# Fitting an antibody to a surface both greasy and charged

How does a binder cover exposed hydrophobic side chains without stranding the charged groups beside them? That is the problem posed by this site on a phosphopantetheine-binding protein from Actinomycetes, where phenylalanines and a valine lie among acidic and basic residues on helices and their connecting loops.

The target: MDGLPLTSSGKLDRNALPAPEQSTTATGRGPRDHTEEVLCRLFAELLGVDEVGIDVDFFEHGGHSLLATRLIGRIRKELKVDVKVTMVFRSPTVAQLAAQIEKLSTSSRPQLRPMNV

The starting antibody Fv: VH: DVQLQESGPSLVKPSQTLSLTCSVTGDSISLGQWSWIRKFPGNRLEYMGYVIVGDNTFYNPSLKSRISITRDTSKNQYYLDLNSVTTEDTATYYCANRFTEYWGQGTLVTVSA VL: DIVLTQSPATLSVTPGNSVSLSCRASQSIDQLLHWYQQKSHESPRLLIKFADELASGIPSRFSGSGSGTDFTLSINSVETEDFGMYFCQQLFSEPSTFGGGTKLEIK

All structures and binding outcomes here are computed predictions, and none comes from an assay. Numbering is sequential along each chain, not by an antibody convention. Binder residues are labelled heavy-chain or light-chain; the others belong to the target. Each mutant is compared with the parent, meaning the best design so far.

## 1. Heavy-chain 31 and light-chain 50

Q: Take lysine in place of heavy-chain Leu31, which grazes Glu60, and glutamine in place of light-chain Phe50, which lies against Phe89 and Arg90 and makes a backbone hydrogen bond to Arg90. Is the pair worth making?

A: Probably not; binding is predicted to fall, and no reliable pose emerges. Both substitutions trade hydrophobic surface for polar groups, and either could be responsible.

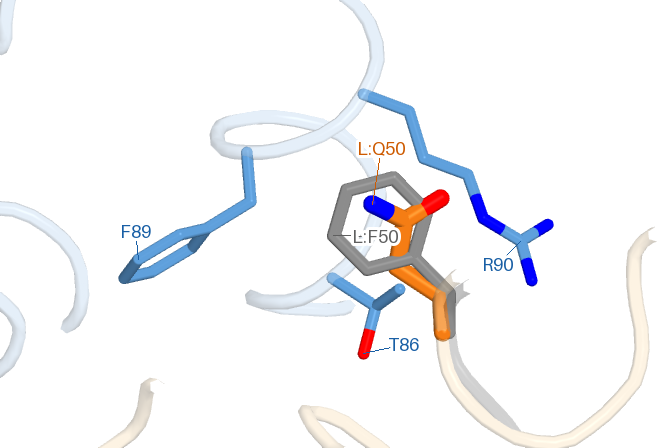
Glutamine in place of light-chain Phe50, overlaid on the parent's pose, with the old side chain gray, the new one orange and target Thr86, Phe89 and Arg90 blue. Throughout, dashed lines are the polar contacts of just the one model drawn; some don't hold up in repeat predictions, and the text doesn't count them.

## 2. Heavy-chain 98 and light-chain 50

Q: Heavy-chain Arg98, in CDR-H3, forms a salt bridge with Asp57. Would tyrosine in its place, with serine in place of light-chain Phe50 against Phe89 and Arg90, make binding worse or better?

A: Far worse, by prediction, with no dependable pose. Losing a charge pair and a large packing surface together plausibly explains it.

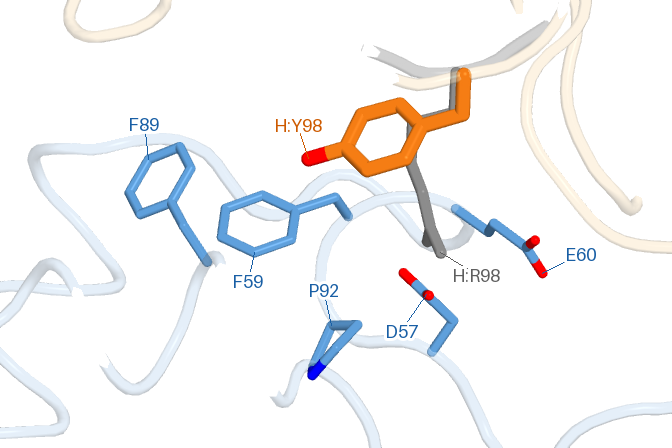
Tyrosine in place of heavy-chain Arg98, overlaid on the parent's pose near Asp57, Phe59 and Glu60.

## 3. Light-chain 50

Q: Is binding diminished with leucine alone in place of light-chain Phe50, the CDR-L2 residue against Phe89 and Arg90?

A: No; it is predicted to be enhanced, and this mutant becomes the parent. Leucine keeps the packing and the backbone hydrogen bond, while heavy-chain Arg98 exchanges its Asp57 salt bridge for a hydrogen bond to the Gly63 backbone. The contacts do not clearly explain the gain, but an aromatic ring appears unnecessary here.

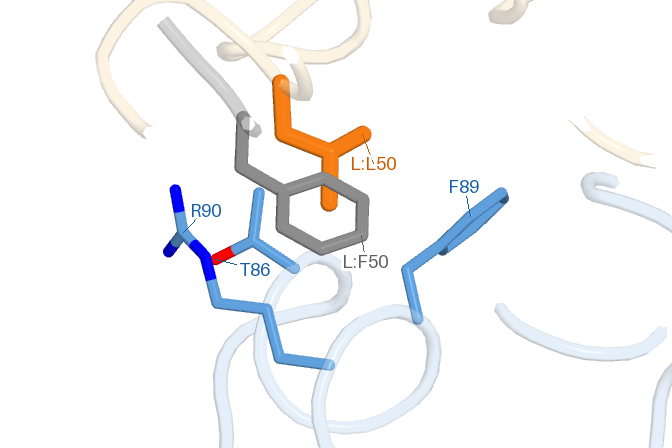
Leucine in place of light-chain Phe50, beside Thr86, Phe89 and Arg90.

## 4. Light-chain 32 and 91

Q: Light-chain Leu32 rests on Val85 and Phe89, and light-chain Leu91 makes a backbone hydrogen bond to Ser65. Does glycine in place of the first, with threonine in place of the second, help or hurt?

A: It hurts predicted binding badly, and the pose becomes uncertain. Glycine probably leaves a gap over the hydrophobic patch, though threonine may share the blame.

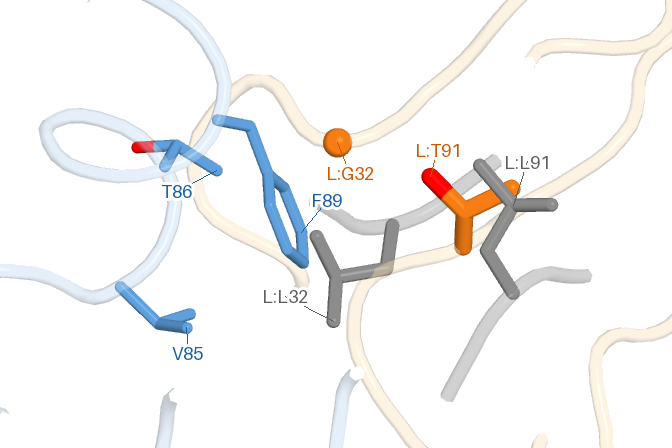
Glycine and threonine in place of light-chain Leu32 and Leu91, with Val85, Thr86 and Phe89.

## 5. Heavy-chain 98

Q: Heavy-chain Arg98 now touches Phe59 and hydrogen-bonds to the backbones of Phe59 and Gly63. Plainly, does lysine in its place help or harm?

A: It harms predicted binding. Lysine holds no lasting contact with the target. Charge alone seems insufficient: arginine's flat guanidinium group reaches farther and can bridge several acceptors.

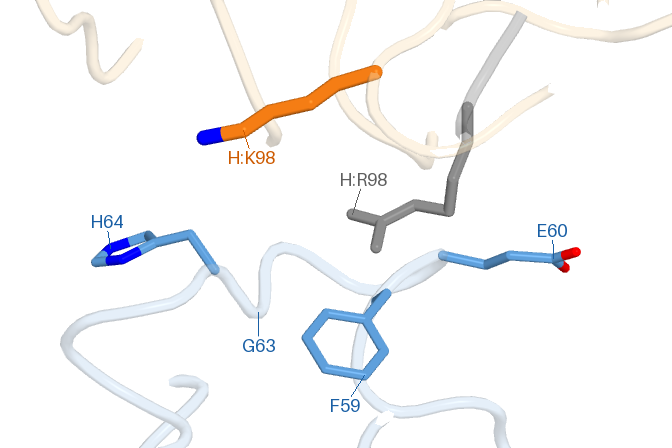
Lysine in place of heavy-chain Arg98, near Phe59, Glu60, Gly63 and His64.

## 6. Heavy-chain 50 and 53

Q: In CDR-H2, heavy-chain Tyr50 brushes His64 and heavy-chain Val53 leans on His61. Is it worth putting phenylalanine in place of the tyrosine and proline in place of the valine?

A: Probably, yes. A gain in binding is predicted, and both enter the parent. Phenylalanine settles against His64, and proline covers Gly62 as well as His61. Light-chain Gln31 gains packing and a backbone hydrogen bond with Thr86, light-chain Phe92 reaches Val85, and heavy-chain Arg98 loses its Gly63 bond. Shedding a hydroxyl and stiffening the loop may both improve the fit; their shares cannot be separated.

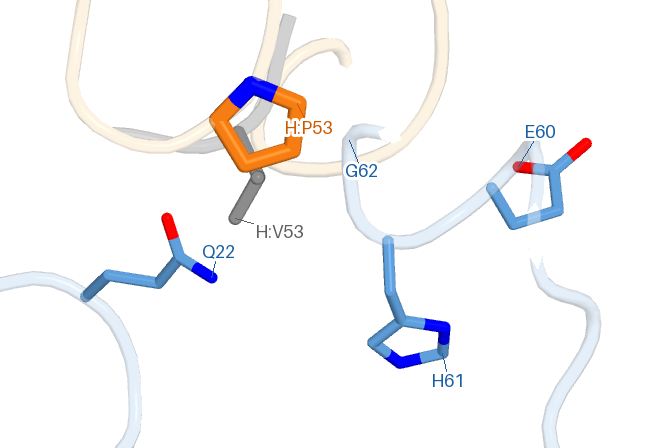
Proline in place of heavy-chain Val53, near Glu60, His61 and Gly62.

## 7. Heavy-chain 99 and light-chain 32

Q: Heavy-chain Phe99 contacts Phe59 and Phe89, while light-chain Leu32 covers Val85, Thr86 and Phe89. Would arginine in place of Phe99 and lysine in place of Leu32 make binding worse or better?

A: Much worse, according to the model, which finds no convincing pose. Burying two positive charges against a largely nonpolar patch probably costs too much lost hydration.

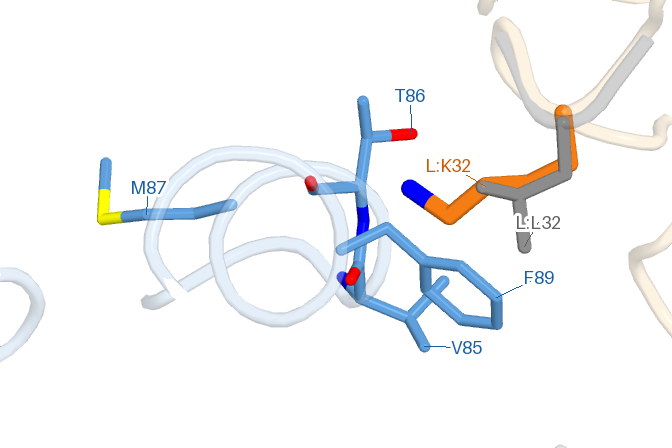
Lysine in place of light-chain Leu32, overlaid on the parent's pose near Val85, Thr86 and Phe89.

## 8. Heavy-chain 98 and light-chain 32

Q: In this parent, heavy-chain Arg98 pairs with Asp57 and Glu60. Is binding diminished with threonine in its place and tyrosine in place of light-chain Leu32, which covers Val85, Thr86 and Phe89?

A: Yes, a steep decline is predicted, without a trustworthy pose. Threonine cannot form the salt bridges, and tyrosine may overfill the leucine's space. Either could be decisive.

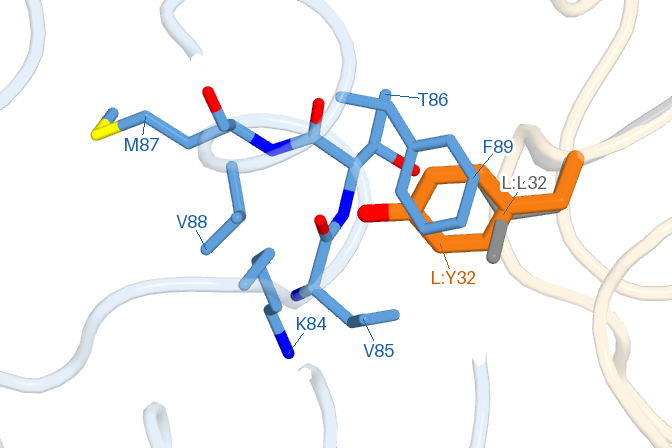
Tyrosine in place of light-chain Leu32, overlaid on the parent's pose beside Val85, Thr86 and Phe89.

## 9. Light-chain 92

Q: Does glycine in place of light-chain Phe92, which lies on Val85 from CDR-L3, help or hurt?

A: It hurts, the prediction says. Glycine only skims Ser65, and light-chain Glu94 loses its packing and hydrogen bond with that serine. The ring probably both covers Val85 and steadies its own loop.

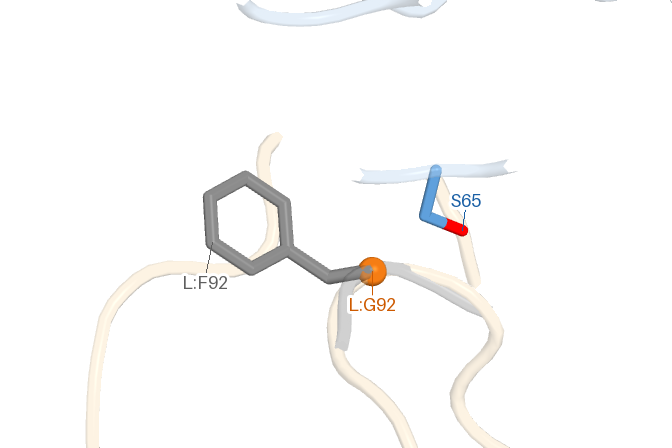
Glycine in place of light-chain Phe92 near Ser65, with the parent overlaid on the mutant's pose.

## 10. Light-chain 30 and 50

Q: Light-chain Asp30 touches Val85 and hydrogen-bonds to the side chain and backbone of Thr86; light-chain Leu50 meets Phe89 and Arg90. Put plainly, does leucine in place of Asp30, with arginine in place of Leu50, help or harm?

A: It harms predicted binding severely, leaving no credible pose. Leucine's side chain cannot accept hydrogen bonds, and the new arginine may repel Arg90.

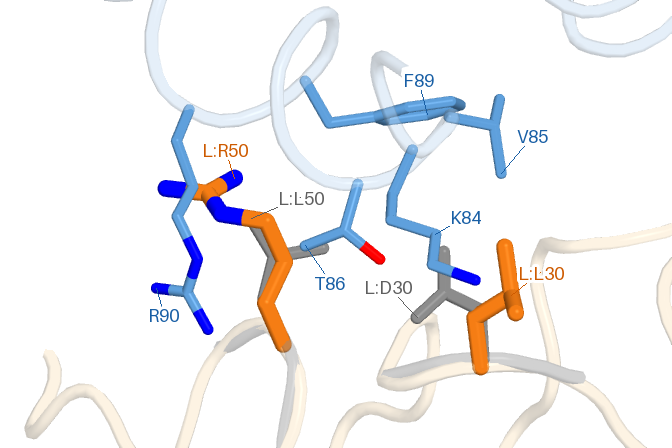
Leucine and arginine in place of light-chain Asp30 and Leu50, overlaid on the parent's pose near Val85, Thr86, Phe89 and Arg90.

## 11. Heavy-chain 31

Q: Heavy-chain Leu31, in CDR-H1, now rests on His61. Is isoleucine in its place worth trying?

A: Probably not; weaker binding is expected. Isoleucine misses His61 and hardly reaches Glu60, and light-chain Glu94 lets go of Ser65. The two isomers branch at different carbons, so shape seems to matter beyond hydrophobicity.

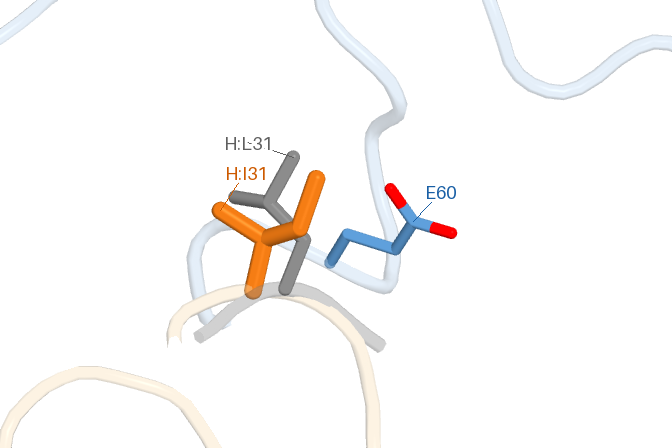
Isoleucine in place of heavy-chain Leu31 near Glu60, with the parent overlaid on the mutant's pose.

## 12. Light-chain 31

Q: Light-chain Gln31 sits against Thr86 and makes a backbone hydrogen bond to it. Would tyrosine in its place make binding worse or better?

A: Far worse in the prediction, and no pose can be trusted. A backbone bond could in principle survive the substitution, so the likelier trouble is a bulky ring crowding this part of CDR-L1.

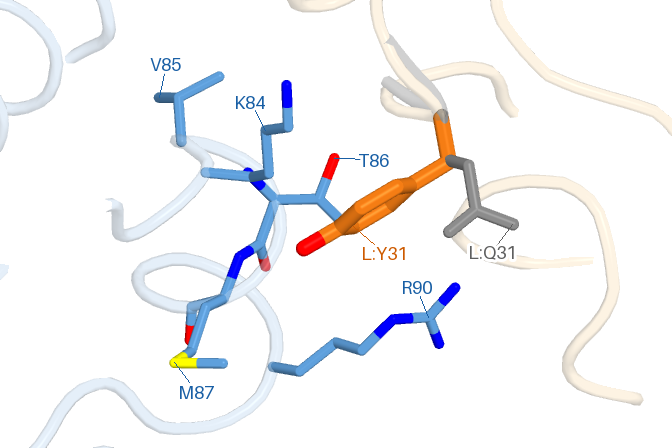
Tyrosine in place of light-chain Gln31, overlaid on the parent's pose near Val85, Thr86 and Arg90.

## 13. Heavy-chain 53

Q: Is binding diminished with leucine in place of heavy-chain Pro53, which covers His61 and Gly62?

A: Yes, a large loss is predicted. Leucine keeps His61 but loses Gly62, and the binder shifts: heavy-chain Leu31 gains contact with Glu60, while light-chain Glu94 loses its bond to the Ser65 backbone. Valine also lacked the Gly62 contact, suggesting that proline's compact ring suits this turn.

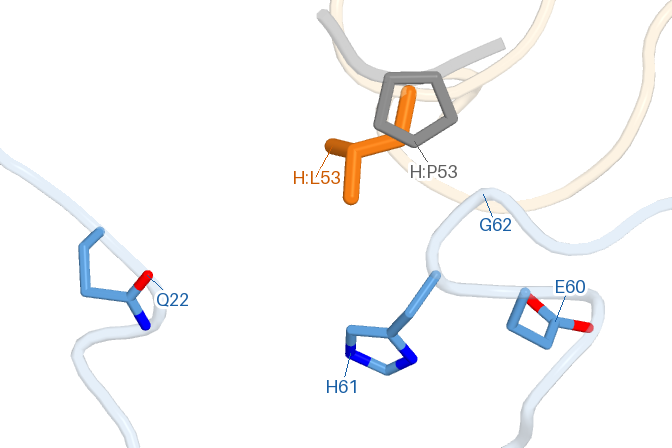
Leucine in place of heavy-chain Pro53, near Glu60, His61 and Gly62.

## 14. Light-chain 50 and 52

Q: Light-chain Leu50 lies on Phe89 and Arg90, and light-chain Asp52 forms a salt bridge with Arg90. Does glutamate in place of each help or hurt?

A: It hurts greatly, by prediction, and the pose is unresolved. More acid near an arginine sounds attractive, but it puts charge against Phe89 and may crowd the carboxylates, since light-chain Glu53 already pairs with Arg90.

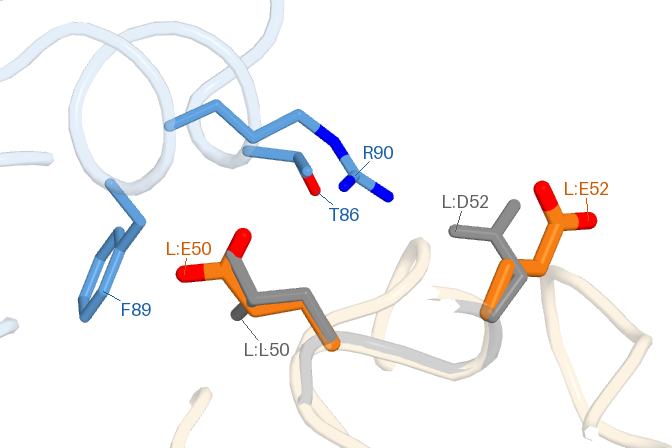
Glutamates in place of light-chain Leu50 and Asp52, overlaid on the parent's pose near Phe89 and Arg90.

## 15. Light-chain 30 and 50

Q: Take tyrosine in place of light-chain Asp30, a hydrogen-bond partner of Thr86, and serine in place of light-chain Leu50, against Phe89 and Arg90. In plain terms, does that help or harm?

A: It harms modelled binding heavily, and no reliable pose remains. Losing the carboxylate, uncovering Phe89, or both could account for it.

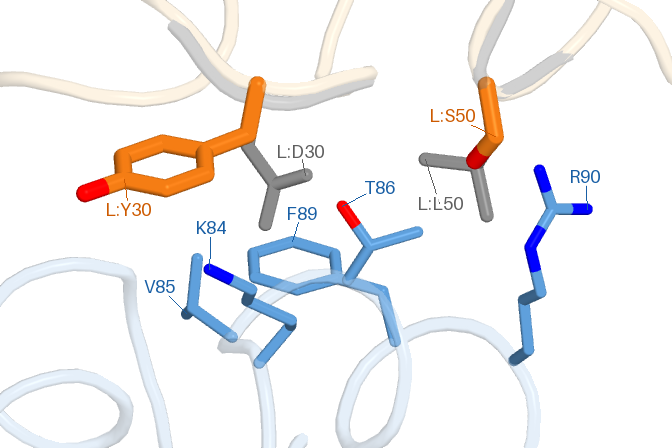
Tyrosine and serine in place of light-chain Asp30 and Leu50, overlaid on the parent's pose near Thr86, Phe89 and Arg90.

## 16. Heavy-chain 52 and light-chain 50

Q: Consider aspartate in place of heavy-chain Ile52, which touches Gly62, and phenylalanine in place of light-chain Leu50, against Phe89 and Arg90. Is that worthwhile?

A: Probably not; binding is predicted to drop sharply, with no secure pose. The starting design docks with this phenylalanine, so suspicion falls more on the aspartate, a charge pressed against the backbone near Glu60. It is not tested alone, however.

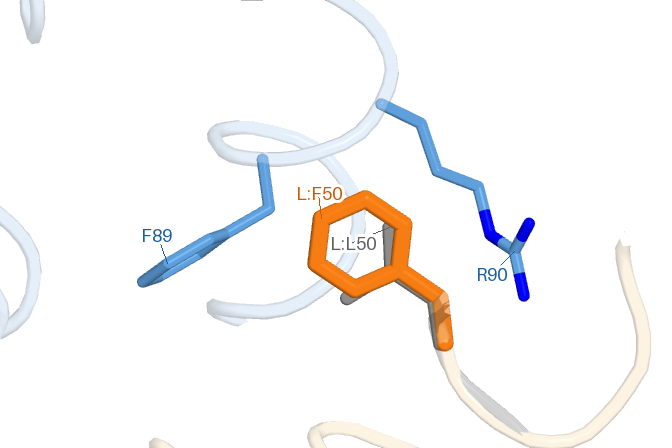
Phenylalanine in place of light-chain Leu50, overlaid on the parent's pose beside Phe89 and Arg90.

## 17. Light-chain 30

Q: Would glutamate in place of light-chain Asp30, which touches Val85 and hydrogen-bonds to Thr86, make binding worse or better?

A: Better, the model predicts, and the substitution is kept. Glutamate retains those contacts and adds packing on Lys84 and a hydrogen bond to the Val85 backbone, although light-chain Gln31 stops packing against Thr86. The extra methylene probably lets the carboxylate reach both backbone amides.

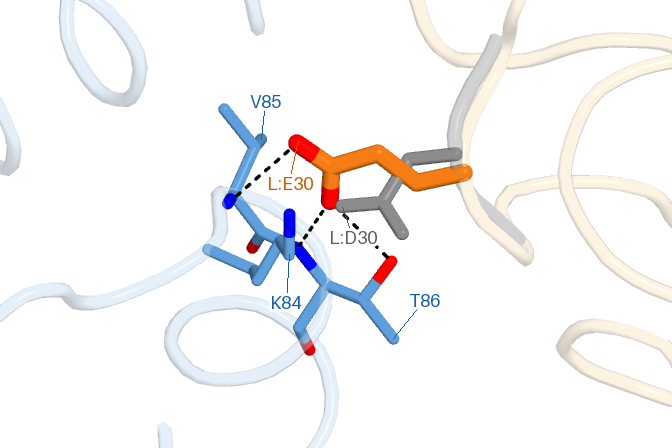
Glutamate in place of light-chain Asp30, beside Lys84, Val85 and Thr86.

## What this target asks of a binder

Mutant 17 is the best design overall, with a confidently modelled interface and far better predicted binding than the start. It carries heavy-chain Phe50 and Pro53 and light-chain Glu30 and Leu50.

Its sequence: VH: DVQLQESGPSLVKPSQTLSLTCSVTGDSISLGQWSWIRKFPGNRLEYMGFVIPGDNTFYNPSLKSRISITRDTSKNQYYLDLNSVTTEDTATYYCANRFTEYWGQGTLVTVSA VL: DIVLTQSPATLSVTPGNSVSLSCRASQSIEQLLHWYQQKSHESPRLLIKLADELASGIPSRFSGSGSGTDFTLSINSVETEDFGMYFCQQLFSEPSTFGGGTKLEIK

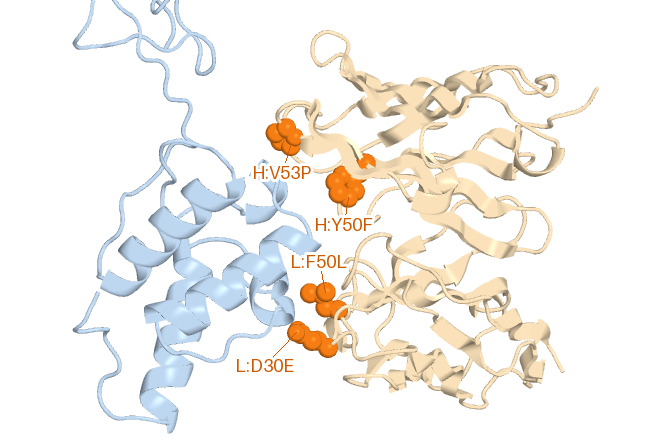
The final complex, with the target pale blue, the binder pale orange and the side chains that differ from the start as orange spheres.

The predictions favor nonpolar cover for Phe59, Val85 and Phe89, supplied by heavy-chain Phe99 and light-chain Leu32, Leu50 and Phe92. Along His61, Gly62 and His64, they favor the close fit of heavy-chain Leu31, Phe50, Ile52 and Pro53.

Polar groups belong around these patches. Light-chain Glu30 meets the Val85 and Thr86 backbone, light-chain Gln31, Asp52 and Glu53 engage Arg90, and light-chain Glu94 bonds to the Ser65 and Leu66 backbone. Arginine is preferred to lysine at heavy-chain 98, although its partners vary and it shows no steady contact in the final model.

The predictions disfavor glycine at light-chain 92, tyrosine at light-chain 31, isoleucine at heavy-chain 31 and leucine at heavy-chain 53. They also warn against charged or very small side chains facing Phe89, though that evidence comes only from paired substitutions.